Scientist: The target is the cell division protein ZapE, from Pseudomonadota.

Target sequence: MGNAGRWRWCDLPVPRAVGGIARLSFDELCVAARGAADYLALAQHFHTLFIDNIPRLRTDKRNEAVRFVTLIDALYEHKVKLVASADGEPDALYPAGDGAFEFERTVSRLMEMRAQHYLALPHLGRSD

Starting binder: MSLEESLRETLKALKPNQPLILFSFDPEERKRFIRAAVKVGREQGFRVTVEEEDNLVIVRVRKQ

In silico complex, binder last:
């Protein structure tokens, strides 16, 4: 259990895992055919997850976007810390900051939704 | 592995202008992350830029 091998319910290898920290790429997590059970197993076993190269989640990556949201839900429910890097296209296609900015906005929106649910702040309408 | 060890690998792999983003509801975790990222960047000879927004910490590196 808890090694670089296979998990009991799923076939999700975790090649970089030590001390409750796991590191995987977006491709390993969301391009591969994974589901809620895989993400639940990760969230139950690790307290911190590093996700490398999260791409812009556009309509042509609908399945990946759904899996990503499912993953984030599981991490949120289990209070798993998320450290993420955005996938950068070559500079010609994504000038400095553009791809990163869209990724940041997408994740910020997801975190905002969960912060309202998680924190239950009654005066969120204050002028900030 | 420690946060610093994970960051050494992560910061080295970042491309120019590629951000590293921490999502955390705990301000002390965010501060620890910032300190670790700055320390590791300095050790690796990187110029580290940090931006903070609510529950986000956004780190970029420029490698020399």
């Amino acid at each position: 259990m808890g090694n670089a091998g296979r998990w009991r319910w799923c076939d999700l290898p975790v090649p970089r895992a030590v001390g409750g920290i796991a590191r995987l790429s977006f491709d390993e997590l969301c391009v591969a055919a994974r589901g809620a059970a895989d993400y639940l197993a990760l969230a139950q076993h690790f307290h911190t997850l590093f996700i490398d190269n999260i791409p812009r989640l556009r309509t042509d990556k609908r399945n990946e976007a759904v899996r990503f949201v499912t993953l984030i839900d599981a991490l949120y429910e289990h209070k798993v810390k998320l450290v993420a890097s955005a996938d950068g296209e070559p500079d010609a296609l994504y000038p400095a900051g553009d791809g990163a900015f869209e990724f940041e906005r997408t994740v910020s929106r997801l975190m905002e939704m969960r912060a309202q649910h998680y924190l239950a702040l009654p005066h969120l309408g204050r002028s900030d | 592995m420690s946060l610093e060890e994970s960051l050494r690998e992560t910061l080295k792999a970042l491309k120019p202008n590629q951000p590293l983003i921490l999502f955390s509801f705990d301000p002390e975790e965010r501060k620890r992350f910032i300190r670790a990222a700055v320390k590791v960047g300095r050790e690796q000879g990187f110029r580290v830029t940090v931006e903070e927004e609510d529950n986000l910490v956004i780190v970029r590196v420029r490698k020399q």

Colleague: All the structures and changes in binding here come from computation, not measurement.

Scientist: What happens when the binder goes from Q to E at position 18 and I to Y at position 58?

Colleague: Q18, in a loop, hydrogen bonds to the target's N53 and A86 backbone; I58, in the third strand, has no steady contact. The mutant is predicted to bind worse and has no reliable pose. Either swap could be responsible.

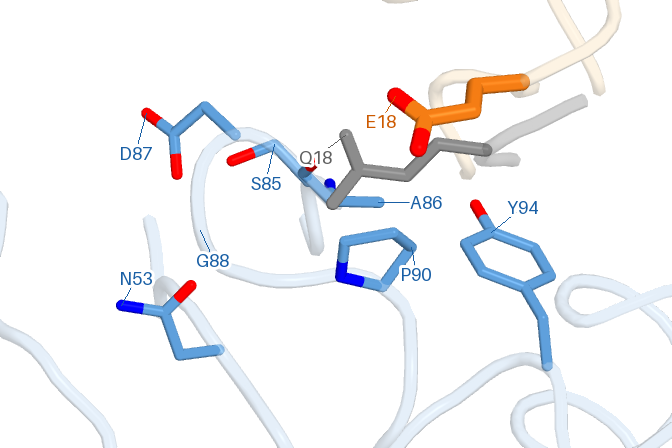
Q to E at position 18 near the target's N53, A86 and D87, with the old side chain gray, the new orange and target residues blue. Each close-up shows one of several predicted models, with close polar atoms joined by dashes; some don't hold up in repeat predictions, and the text doesn't count them.

Scientist: And S to D at position 2, with E to K at position 53?

Colleague: S2 grazes the target's I21, while E53, in the second strand, makes no lasting contact. The calculation strongly favors this pair, making it the working design. D2 rests against the target's V18, and K53 brushes its E89. Reversing the charge near that glutamate may help, but neither swap is isolated.

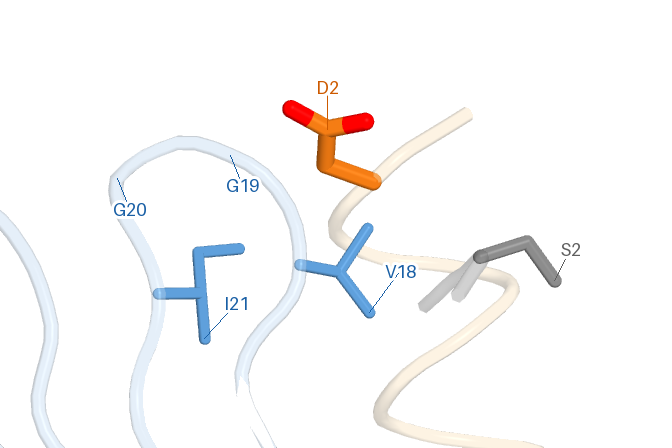
S to D at position 2, near the target's V18 and I21.

Scientist: What about F to W at position 23?

Colleague: F23, in the first strand, lies against the target's L82 and pairs with its backbone. Tryptophan is predicted to bind worse. It also reaches the target's I72, Y76, V107 and M111, but the pose shifts and the binder's D2 and E5 leave V18. The larger ring probably fits only by displacing the binder.

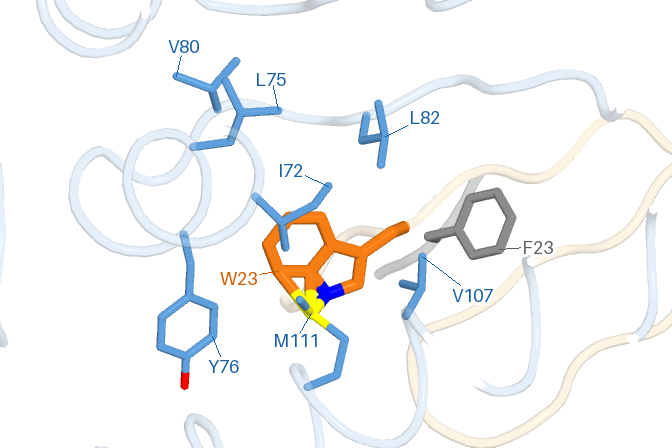
F to W at position 23, among the target's I72, Y76, L82 and M111.

Scientist: Suppose we change T to W at position 10.

Colleague: T10, in the first helix, hydrogen bonds to the target's R23 and touches F50. This swap is heavily disfavored by the calculation, and no dependable pose emerges. Tryptophan removes the hydroxyl and is likely too bulky here.

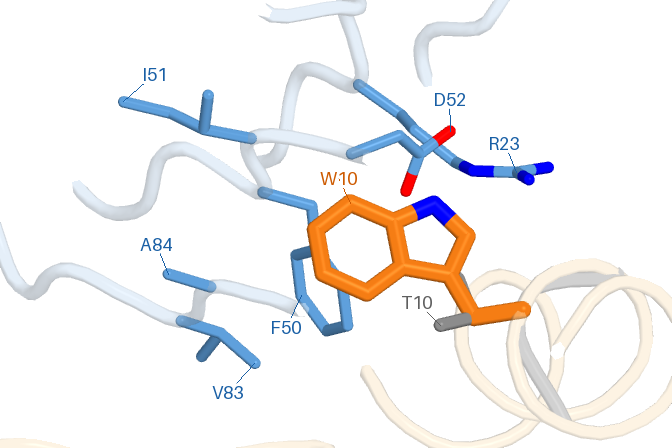
T to W at position 10, overlaid on the earlier pose near the target's R23 and F50.

Scientist: How about P to V at position 19 and F to M at position 23?

Colleague: Both sit in the first strand. P19 pairs with the backbone of the target's A86 and touches A86 and G88; F23 still meets L82. The mutant is predicted to bind better and becomes the working design. Both backbone pairings persist, and the binder's E9 regains a salt bridge to the target's R16. Valine may suit the strand better, though the pair shares the credit.

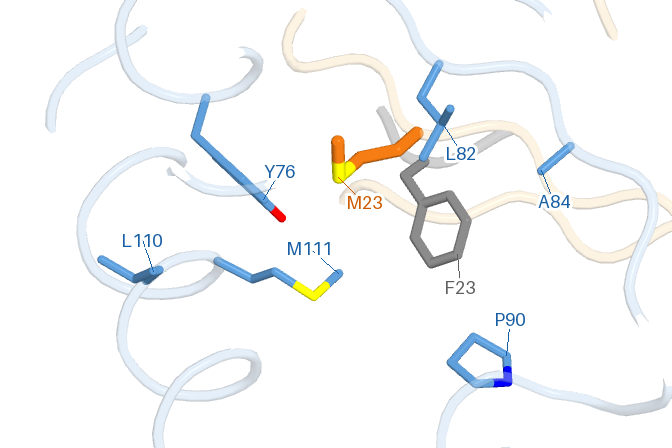
F to M at position 23, near the target's Y76, L82 and M111.

Scientist: What does V to P at position 19 do alone?

Colleague: V19 pairs with the target's A86 and leans on G88. With proline back, the design is predicted to bind much worse. The pairing survives, but the binder's Q18 loses its hydrogen bond to the target's D87, and L14 leaves S85. Proline's rigid ring may misalign the neighboring loop, so valine seems to matter.

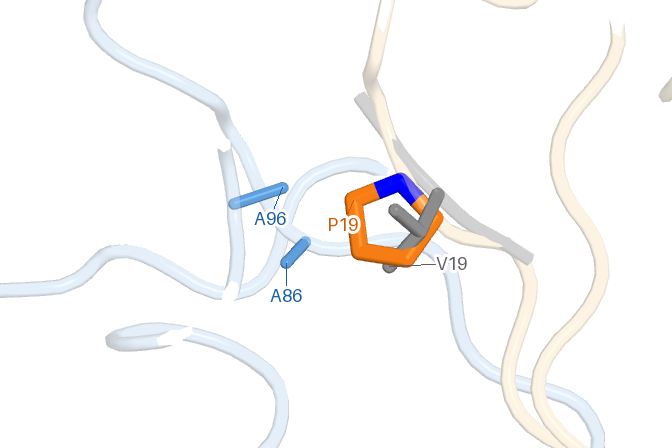
V to P at position 19 near the target's A86, with the old binder overlaid on the new pose.

Scientist: And L to S at position 14?

Colleague: L14, in a loop, rests on the target's S85. The calculation disfavors the swap. Serine holds no steady contact, presumably being too short to cover that surface.

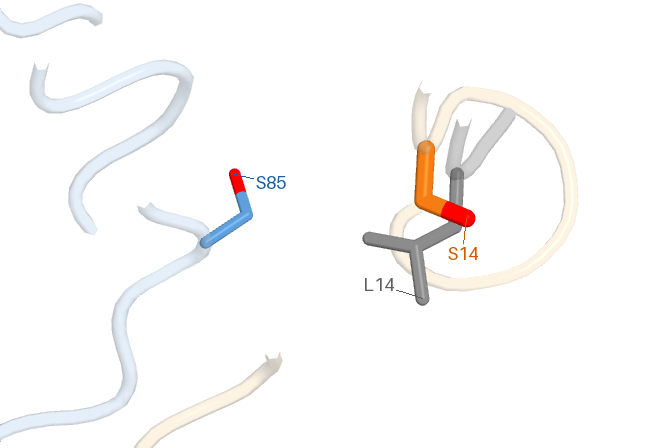
L to S at position 14, beside the target's S85.

Scientist: What comes of R to N at position 60?

Colleague: R60, in the third strand, forms a salt bridge with the target's E89. Predicted binding is about the same, so the working design keeps arginine. Asparagine makes no stable contact, suggesting that the bridge contributes little.

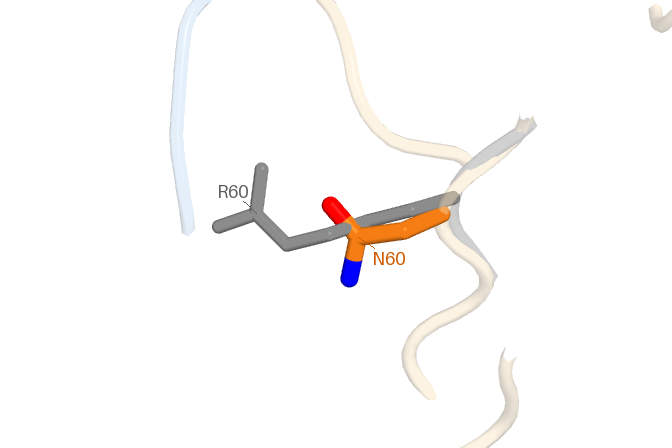
R to N at position 60, with the old binder overlaid on the new pose.

Scientist: How does N to H at position 55 fare?

Colleague: N55 is a loop residue with no regular partner on the target. The calculation has no real preference, and asparagine stays. Histidine reaches the target's M111, apparently too peripheral a contact to matter.

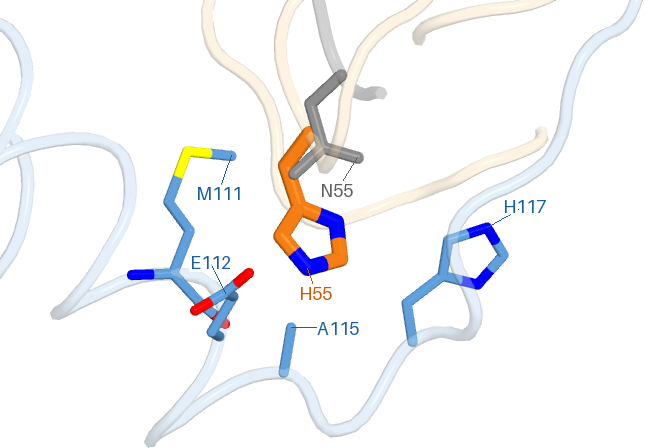
N to H at position 55, near the target's M111 and A115.

Scientist: Take E to Q at position 9 with F to L at position 25.

Colleague: E9, in the first helix, forms salt bridges with the target's R16 and R23. F25, in a loop, lies against its Y76 and K79. The mutant is predicted to bind about equally and is set aside. Q9 only skims R23, L25 meets the target's R114, and the binder's L7 gains contact with F50. The new packing may offset the lost bridges.

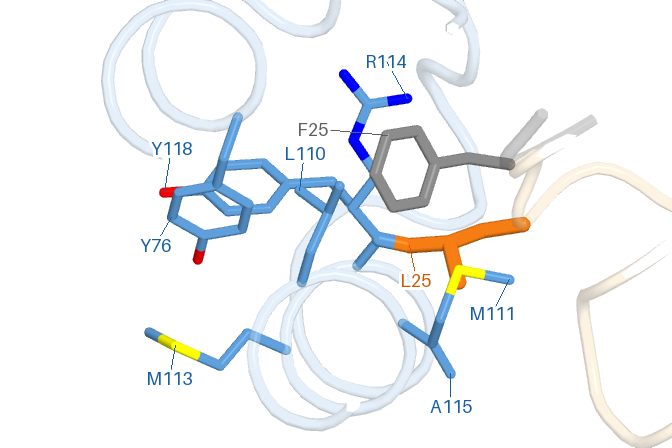
F to L at position 25, near the target's Y76 and R114.

Scientist: What about I to E at position 21 and L to R at position 56?

Colleague: I21 pairs with the backbone of the target's A84 and touches P90, which L56, in the third strand, just grazes. The calculation strongly disfavors the pair and finds no convincing pose. Burying charges where nonpolar side chains sat is probably costly, though either swap could dominate.

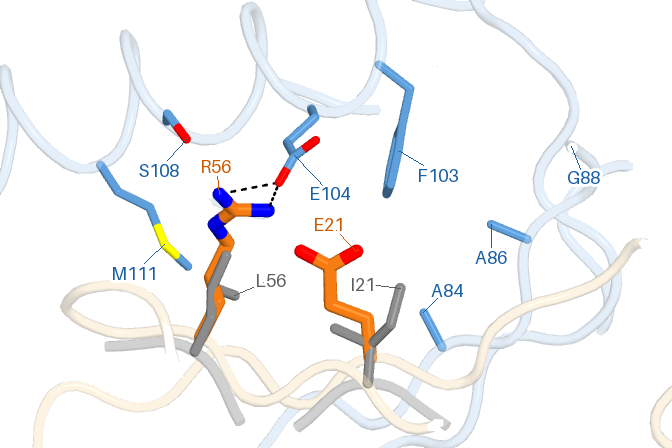
I to E at position 21 and L to R at position 56, near the target's A84, E104 and S108.

Scientist: And L to G at position 20, with I to Y at position 21?

Colleague: L20 contacts the target's V83, next to I21's pairing with A84. Predicted binding hardly moves, so neither swap is kept. Glycine makes only faint contact, while tyrosine retains the pairing, covers the target's A86 and P90 and hydrogen bonds to its G88 backbone. Gain and loss may cancel.

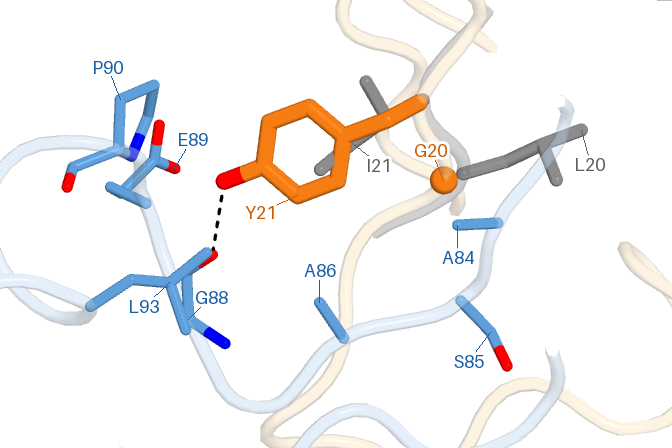
L to G at position 20 and I to Y at position 21, near the target's A84, G88 and P90.

Scientist: What happens with Q to A at position 18?

Colleague: Q18 now hydrogen bonds to the target's N53 and D87 and rests on A86. Alanine is predicted to bind far worse. It scarcely reaches A86, and the binder's V19 loses G88. Glutamine's amide likely anchors this end of the strand, which would also fit the earlier glutamate mutant.

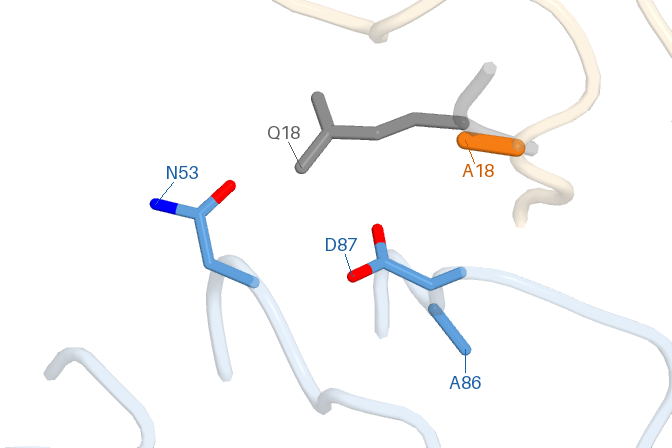
Q to A at position 18, beside the target's N53, A86 and D87.

Scientist: How about L to Y at position 3?

Colleague: L3, in the first helix, lightly touches the target's F50. The swap is neither favored nor disfavored, and leucine remains. Tyrosine settles against F50, but the binder's L20 and F33 lose the target's V83, perhaps an even trade.

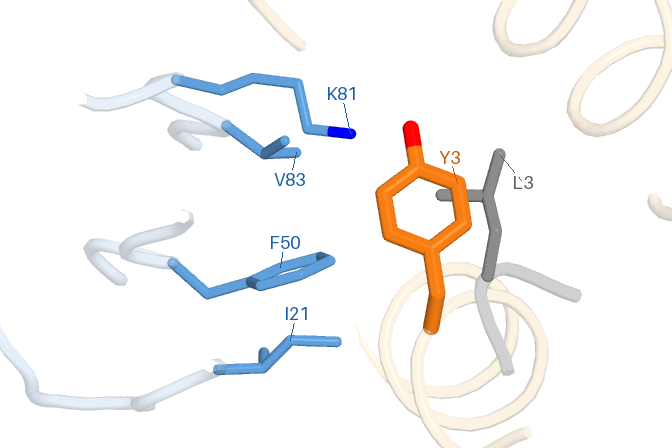
L to Y at position 3, near the target's F50 and V83.

Scientist: And F to D at position 33?

Colleague: F33, in the second helix, sits against the target's V83. Aspartate is favored by the calculation and joins the working design. It forms a salt bridge with the target's K81, and the binder's S24 also meets that lysine. An acid plausibly suits this positively charged spot better than a ring.

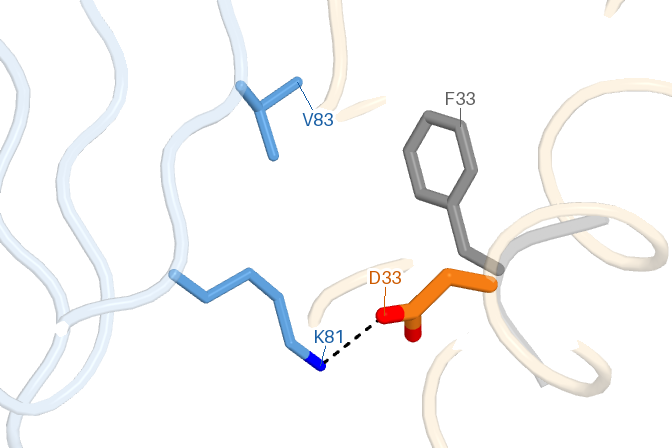
F to D at position 33, near the target's K81 and V83.

Scientist: What does M to F at position 23 do?

Colleague: M23 touches the target's L82 and pairs with its backbone. The mutant is predicted to bind about as well, so methionine stays. Phenylalanine keeps those contacts and adds the target's Y76. Both seem to fit, which points to valine as the source of the earlier paired gain.

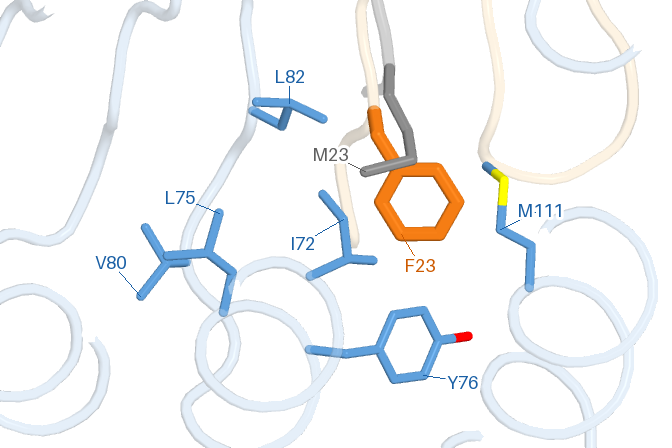
M to F at position 23, near the target's Y76 and L82.

Scientist: Which design is best overall?

Colleague: The one carrying D2, V19, M23, D33 and K53. It is predicted to bind far better than the start, with a confidently modelled interface.

Final binder: MDLEESLRETLKALKPNQVLILMSFDPEERKRDIRAAVKVGREQGFRVTVEEKDNLVIVRVRKQ

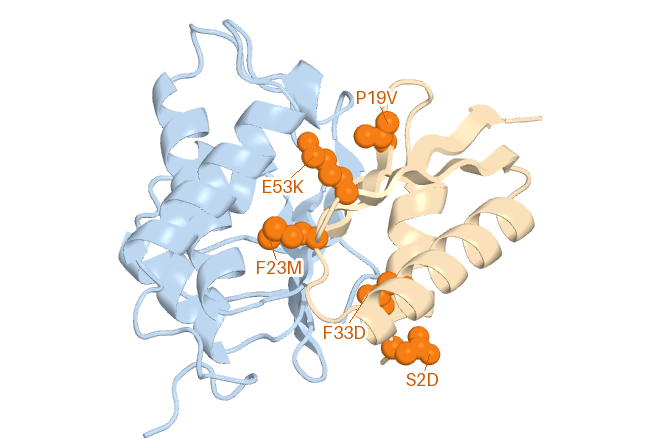
The whole final complex, with the target pale blue, the binder pale orange and side chains that differ from the start as orange spheres.

Scientist: So what does this target want from a binder?

Colleague: The predictions favor a strand whose positions 19, 21 and 23 pair with the backbone of the target's A86, A84 and L82. They prefer valine over proline at 19 and methionine or phenylalanine over tryptophan at 23. Around that strand, they favor binder Q18 bonding to the target's N53 and D87, L14 covering S85, a small polar T10 by R23, and an acid at 33 facing K81. D2 and K53 are supported only as a pair, while positions 3, 55 and 60 look tolerant. The calculation argues against great bulk at 10, shortening 14 or 18, and introducing charges at 21 and 56 together.